Side-chain changes in a minibinder against a DUF4296 protein

The target is a DUF4296 domain-containing protein from Thermoflavifilum.

Target sequence: MHWIYAVACLIMIAGCKHHERVPKSYIQPEEMKNILLDMQAAQAYVDNMPYDSLHPRQEKLKYYYQQILELYHLNHQQFMRSYEYYVMHPVIMKMVYDSLLADVKRRQVIVDSLLIKKRFQHPIEK

Starting binder sequence: FKTGKMSLKDLKENHEEVQKFLNELQKQLDEAEDSDTDLKADLKRQMIETIALVFADMNKELFS

The predicted pose of the binder on its target:
């Protein structure tokens, strides 16, 4: 009996920090994390493109953000409402940010492993 | 795969310093007395401002 209460108590304590619930009408934390990570990656990608006077970087970035939202089946207003909610709840937003950074770290480890394999198998052409 | 001004390594390094600062703010928020609502509000405000800086370019493009 007490073990059940102990488990429930531990879930409530850890869940309280993770359990600061985002209302269902807003983007949920895992999806918000993925969207924000994709937007950061798009920023990095655009920042490193060669200058193109026909397609300025700001136009490309706005286009990519629109494409990201379409991928998640969101319009601009839906994302804005949710983002504003997260900004006003900074403890929840910090949890999202921590999860985003953890994903970046895992992705960097994977990329590093692939580069090591390529260096042993295929010297760089040209 | 994506090369340039901010690789995945550069993204990670830039955000780790921000995360350290946010971790300190969260620690102070957790340690603050429940009744000290002014301190808690100030700590949350600092977290909000820090997060806004992280996503400043996104904010500029989406809210403009």
């Amino acid at each position: 009996m007490h073990w059940i209460y102990a488990v429930a108590c531990l879930i409530m304590i850890a869940g309280c920090k993770h359990h600061e619930r985002v209302p269902k009408s807003y983007i949920q934390p895992e999806e918000m994390k993925n969207i924000l990570l994709d937007m950061q990656a798009a920023q990095a990608y655009v920042d490193n493109m060669p200058y193109d006077s026909l397609h300025p970087r700001q136009e490309k970035l706005k286009y990519y953000y629109q494409q990201i939202l379409e991928l998640y089946h969101l319009n601009h207003q839906q994302f804005m409402r949710s983002y504003e909610y997260y900004v006003m709840h900074p403890v929840i937003m910090k949890m999202v940010y921590d999860s985003l950074l953890a994903d970046v770290k895992r992705r960097q480890v994977i990329v590093d492993s692939l580069l090591i394999k390529k260096r042993f198998q295929h010297p760089i052409e040209k | 795969f994506k090369t340039g001004k901010m690789s995945l390594k550069d993204l990670k390094e830039n955000h780790e310093e921000v995360q350290k600062f946010l971790n300190e703010l969260q620690k102070q928020l957790d340690e603050a007395e429940d009744s000290d609502t002014d301190l808690k509000a100030d700590l949350k405000r600092q977290m909000i401002e820090t997060i806004a800086l992280v996503f400043a370019d996104m904010n500029k493009e989406l809210f403009s």

All structures and binding effects described here are computed estimates, and confirming them would take experiments.

With F55I and L62Q, the binder is predicted to grip the target far worse than the starting design. Both positions lie on the binder's second helix. Phe55 rests against the target's Leu36, Gln40, Met93 and Tyr97, and Leu62 against its Met39, Tyr65, His76, Phe79 and Met80. The mutant cannot be placed reliably on the target. Shrinking one hydrophobic side chain and making the other polar probably weakens both patches, though the effects cannot be separated.

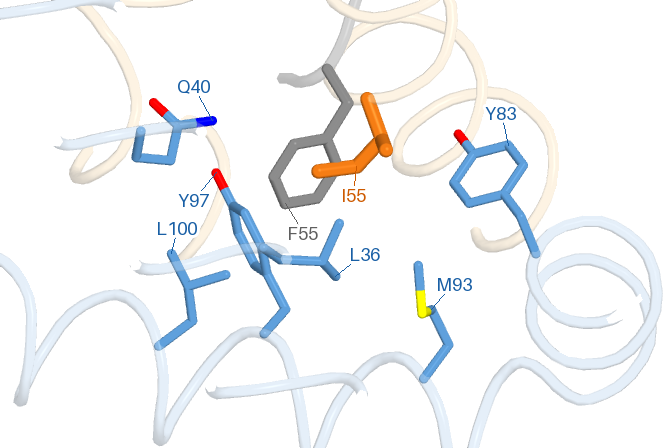
F55I among target Leu36, Gln40, Met93 and Tyr97, with the old side chain gray, the new one orange and target residues blue. These views use one predicted model apiece and draw its polar contacts as dashes; the discussion ignores those that don't recur across predictions.

The binder with L62K is expected to fall far short of the current lead, still the starting design. Again no dependable bound structure emerges. Leucine occupies a largely nonpolar pocket around the target's Met39, Phe79 and Met80, where a lysine would likely have to shed its water without finding an opposite charge.

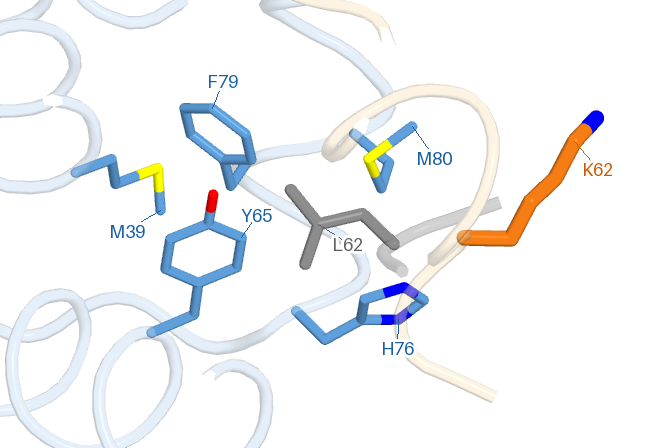
L62K beside target Met39, Tyr65, His76, Phe79 and Met80.

The binder is changed by Q26F and F55W, and what follows is a large predicted impairment. Gln26, on the first helix, lies against the target's Val91 and Lys94, but where the new rings would sit is uncertain. Tryptophan may be too bulky for the space Phe55 fills, although either change could be responsible.

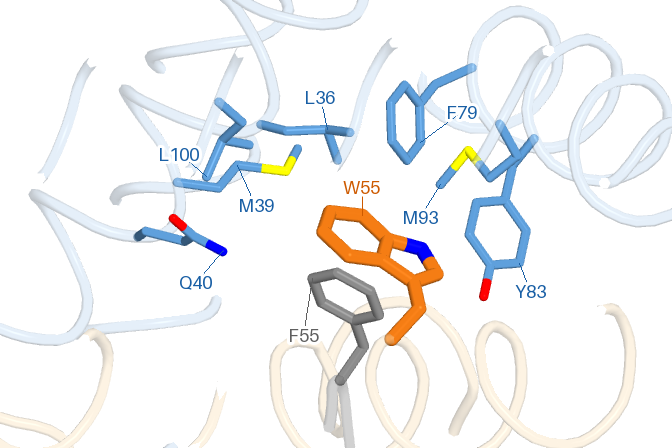
F55W with target Leu36, Met39, Gln40, Tyr83 and Met93.

The computed binding call for K5P with V18G is a large gain, and this mutant becomes the current lead. In the binder's opening loop, Lys5 only grazes target Asp47 and Asn48, and proline is similarly peripheral to target Asp47 and Arg57. On the first helix, glycine gives up most of Val18's contact with target Tyr97.

These local contacts do not explain the gain. Elsewhere, binder His15 acquires a hydrogen bond to target Gln40 and binder Leu62 reaches target Tyr83, while a few other contacts lapse and binder Asp57 nears the like-charged target Asp47. A stiffer loop or a smaller residue at position 18 may let the helices settle differently, but neither change can be credited alone.

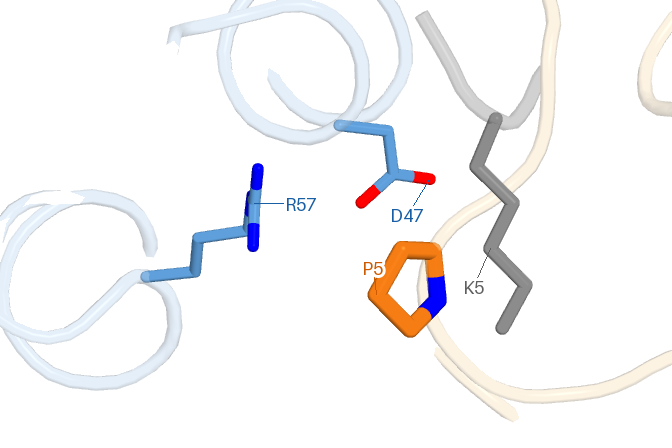
K5P near target Asp47 and Arg57, with the old binder laid onto the new pose.

Under Q26M, predicted binding holds steady, and the current lead stays. Glutamine leans on target Lys94, whereas methionine leans on target Val91, which binder Met47 no longer touches. This looks like an even exchange of contacts.

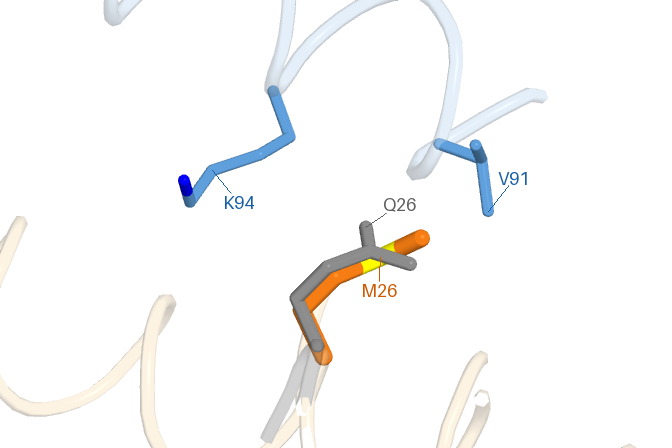
Q26M beside target Val91 and Lys94.

With Q19I, the modelled grip is worse. Gln19, on the first helix, forms a hydrogen bond to target Asp98 and touches target Leu101. Isoleucine keeps the latter contact and adds target Tyr97, but its side chain cannot form hydrogen bonds. The extra nonpolar contact apparently does not repay the lost polar one.

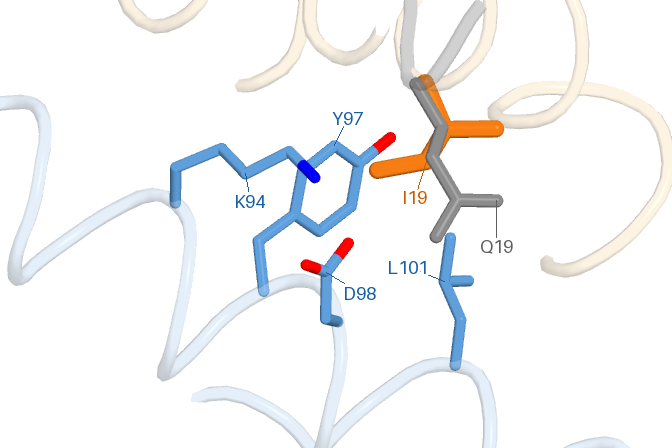
Q19I with target Lys94, Tyr97, Asp98 and Leu101.

The binder with P5R and E61V is predicted to outbind the current lead, and both changes are carried forward. Near the end of the second helix, Glu61 touches only target Tyr65, while valine nestles among the target's Gln58, Leu61, Lys62 and Tyr65. In the loop, Arg5 reaches target Val111, and nearby binder Leu8 meets target Arg107. Valine plausibly suits its site because even glutamine and lysine offer nonpolar stems to lean on, but the loop change may also contribute.

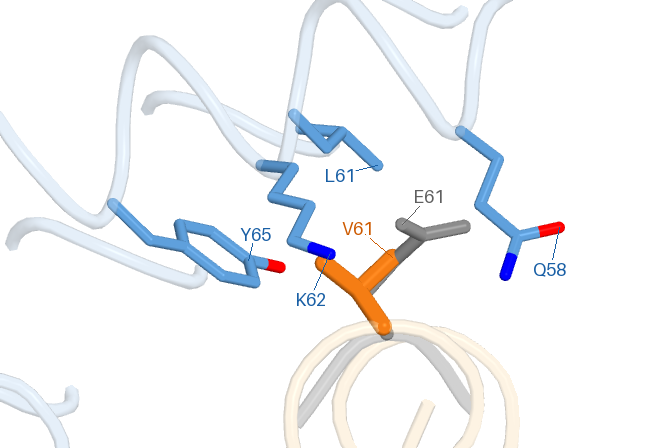
E61V among target Gln58, Leu61, Lys62 and Tyr65.

Changing the binder by I51F brings a severe impairment in computed binding. Midway along the second helix, Ile51 contacts the target's Pro90 and Met93, and phenylalanine extends to its Lys94 and Tyr97 as well. However, the binder shifts, losing the new Arg5 and Leu8 contacts and the hydrogen bond from His15 to target Gln40. The ring seems to make room for itself at the expense of the wider interface.

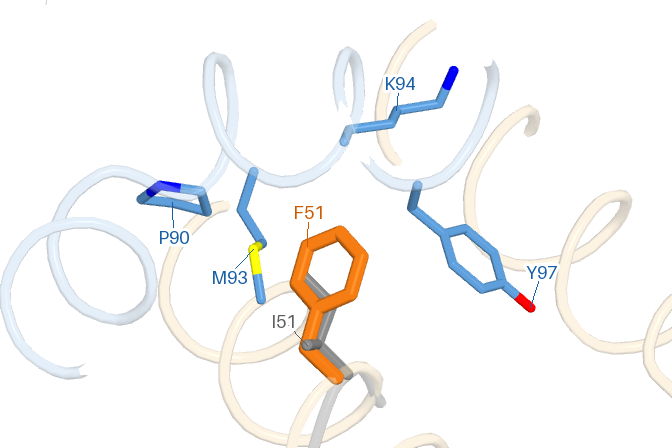
I51F with target Pro90, Met93, Lys94 and Tyr97.

The prediction for L62A with F63L is a large loss. Alanine retains the backbone hydrogen bond to target His76 but gives up all of Leu62's packing against the target's Met39, Tyr65, Phe79, Met80 and Tyr83. Binder Phe63 covers the target's Met80, Tyr83 and Glu84, of which leucine reaches only Met80. Together, the smaller side chains probably leave this hydrophobic patch underfilled.

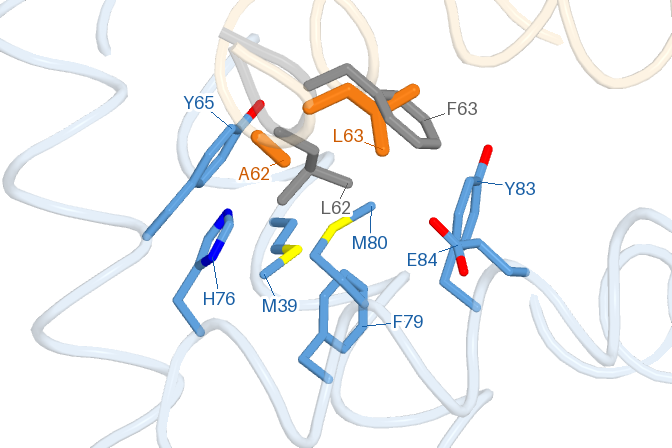
L62A and F63L near target Met39, Tyr65, His76, Phe79, Met80, Tyr83 and Glu84.

With F55V, the binder is expected to hold the target far less well. Phenylalanine spans the target's Gln40, Met93 and Tyr97, while valine reaches only Tyr97. The binder also moves, and its Arg5 and Leu8 lose their contacts. This single change suggests that a short, branched side chain cannot replace the ring, consistent with the earlier mutant containing F55I.

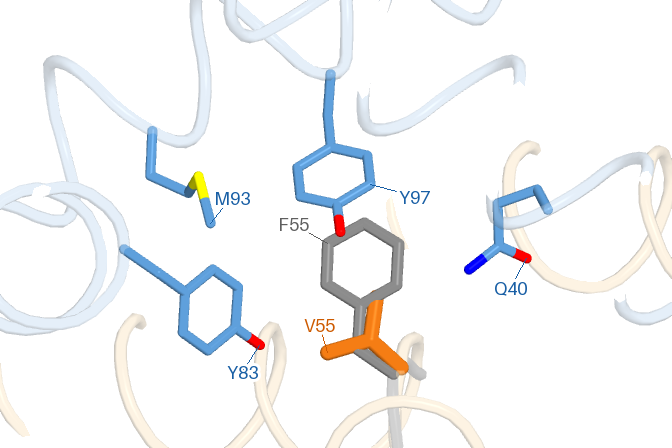
F55V with target Gln40, Tyr83, Met93 and Tyr97.

The binder with L62K and F63M is predicted to underperform the current lead by a wide margin. Leu62 and Phe63 share the surface around target Met80 and Tyr83, and their replacement leaves no trustworthy bound arrangement. L62K alone behaved similarly in the starting design, so lysine is the likely cause and methionine's effect remains unknown.

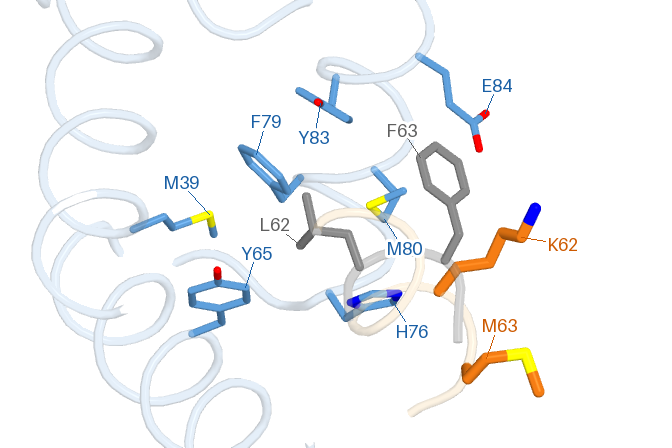
L62K and F63M laid onto the earlier design's pose, near target Met39, Tyr65, Phe79, Met80 and Tyr83.

The computed call for V61L is a large loss. Valine fits against the target's Gln58, Leu61, Lys62 and Tyr65, but leucine finds no lasting contact and the binder shifts. Both are hydrophobic, so shape is the likely issue: valine branches right beside the backbone, whereas leucine carries its fork one carbon farther out.

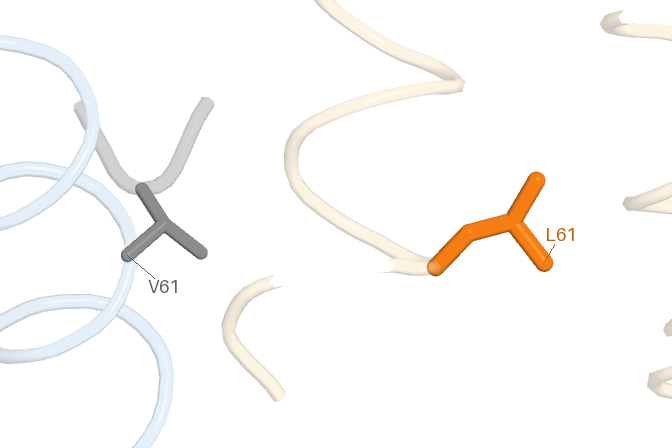
V61L with the old binder laid onto the new pose and no target residue close enough to draw.

Under Q26M and N59M, predicted binding deteriorates sharply. Position 26 again swaps target Lys94 for Val91. On the second helix, Asn59 forms a hydrogen bond to target Tyr83, whereas methionine only packs against that residue and target Met80. Binder Leu62 also loses touch with the target's Met39 and Tyr83. Since Q26M alone was neutral in an earlier lead, N59M is the likelier cause, perhaps by removing a bond that positions the helix.

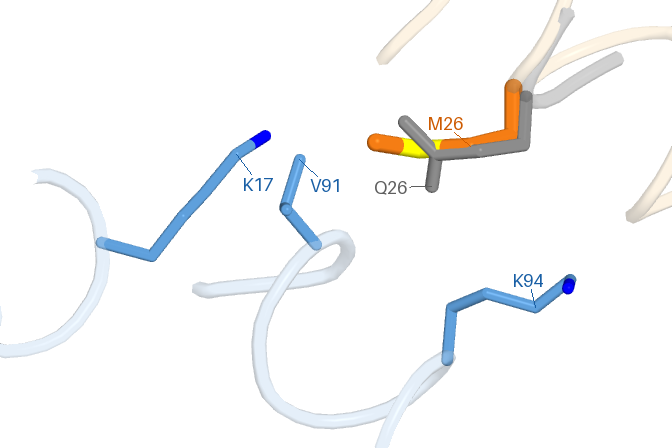
Q26M near target Val91 and Lys94.

With R5Q and V61I, the modelled grip is about the same, and neither change is kept. Gln5 loses arginine's contact with target Val111, while binder Thr3 picks up target Asn48. Isoleucine preserves valine's contacts with the target's Gln58, Leu61, Lys62 and Tyr65. Like valine and unlike leucine, it branches beside the backbone, supporting the idea that this site selects for shape.

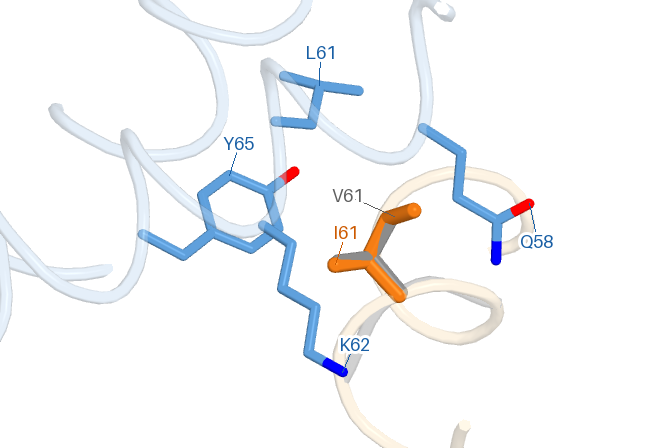
V61I among target Gln58, Leu61, Lys62 and Tyr65.

After M47I and M58H, both on the second helix, computed binding falls far below that of the current lead. Met47 lies across the target's Pro90, Val91 and Lys94, and Met58 reaches among its Leu36, Met39, Tyr65 and Tyr83. The mutant has no reliable placement. A polar ring may suit the latter hydrophobic site poorly, and isoleucine lacks methionine's flexible reach, so either could be at fault.

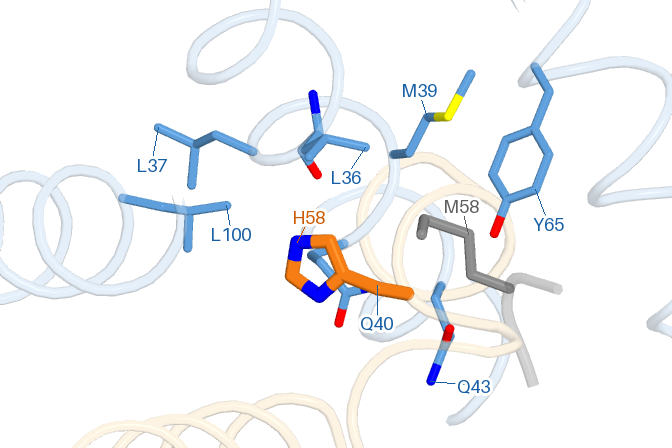
M58H laid onto the earlier design's pose, near target Leu36, Met39, Gln40, Gln43 and Tyr65.

With D10S, the binder is predicted to hold the target about equally well, and the current lead stays. Asp10, on the first helix, merely brushes target Asn48, and serine has no consistent partner. There seems to be little at stake in this exchange.

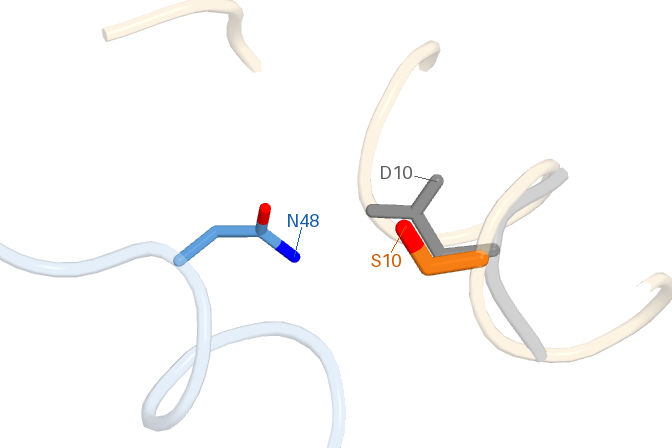
D10S near target Asn48.

The binder with H15M is predicted to outbind the current lead and replaces it. On the first helix, histidine's side chain forms hydrogen bonds to the target's Gln40 and Tyr97. Methionine gives these up, keeps the backbone hydrogen bond to Tyr97 and the packing against target Tyr97 and Leu101, and adds target Leu100. The binder's loop also gains hydrogen bonds to target Asp47 and Arg57, though Arg5 leaves target Val111. A flexible nonpolar chain probably suits this leucine-rich surface, and the loop's new bonds may help.

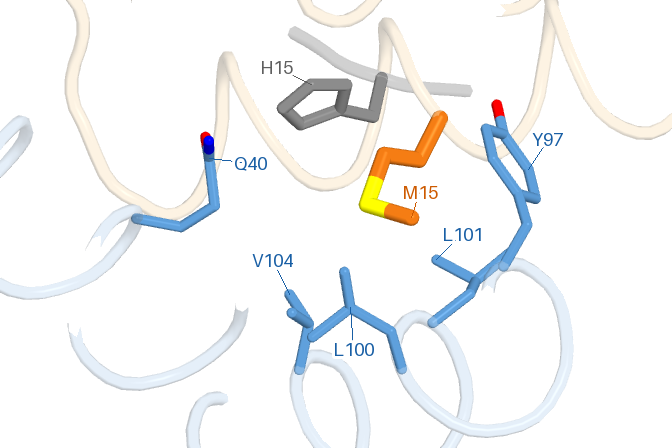
H15M with target Gln40, Tyr97, Leu100, Leu101 and Val104.

The best design of the series carries K5R, H15M, V18G and E61V relative to the start, and its predicted binding is far better.

Final binder sequence: FKTGRMSLKDLKENMEEGQKFLNELQKQLDEAEDSDTDLKADLKRQMIETIALVFADMNKVLFS

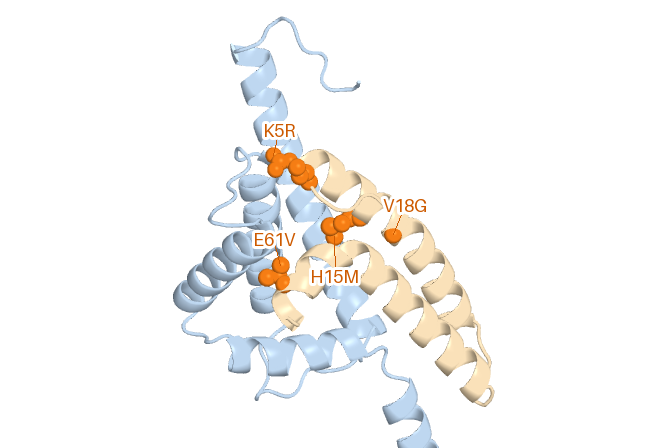
The final complex, with the target pale blue, the binder pale orange and the side chains that differ from the start as orange spheres.

Against this target, the predictions favor a closely fitted hydrophobic face on the binder's second helix: isoleucine at 51, phenylalanine at 55, leucine at 62, and valine or isoleucine at 61. Met47, Met58 and Phe63 also line this face and appear worth keeping, though each was changed only in combination. On the first helix they favor methionine at 15, and glycine at 18 belongs to a favorable pair of changes. Polar residues seem useful where binder Gln19 meets target Asp98 and, less certainly, where binder Asn59 meets target Tyr83.

The predictions argue against removing those two hydrogen bonds, placing a charge at 62, shrinking Phe55, putting a ring at 51 or using leucine at 61. Added hydrophobic bulk appears to help only where its shape fits the target's surface.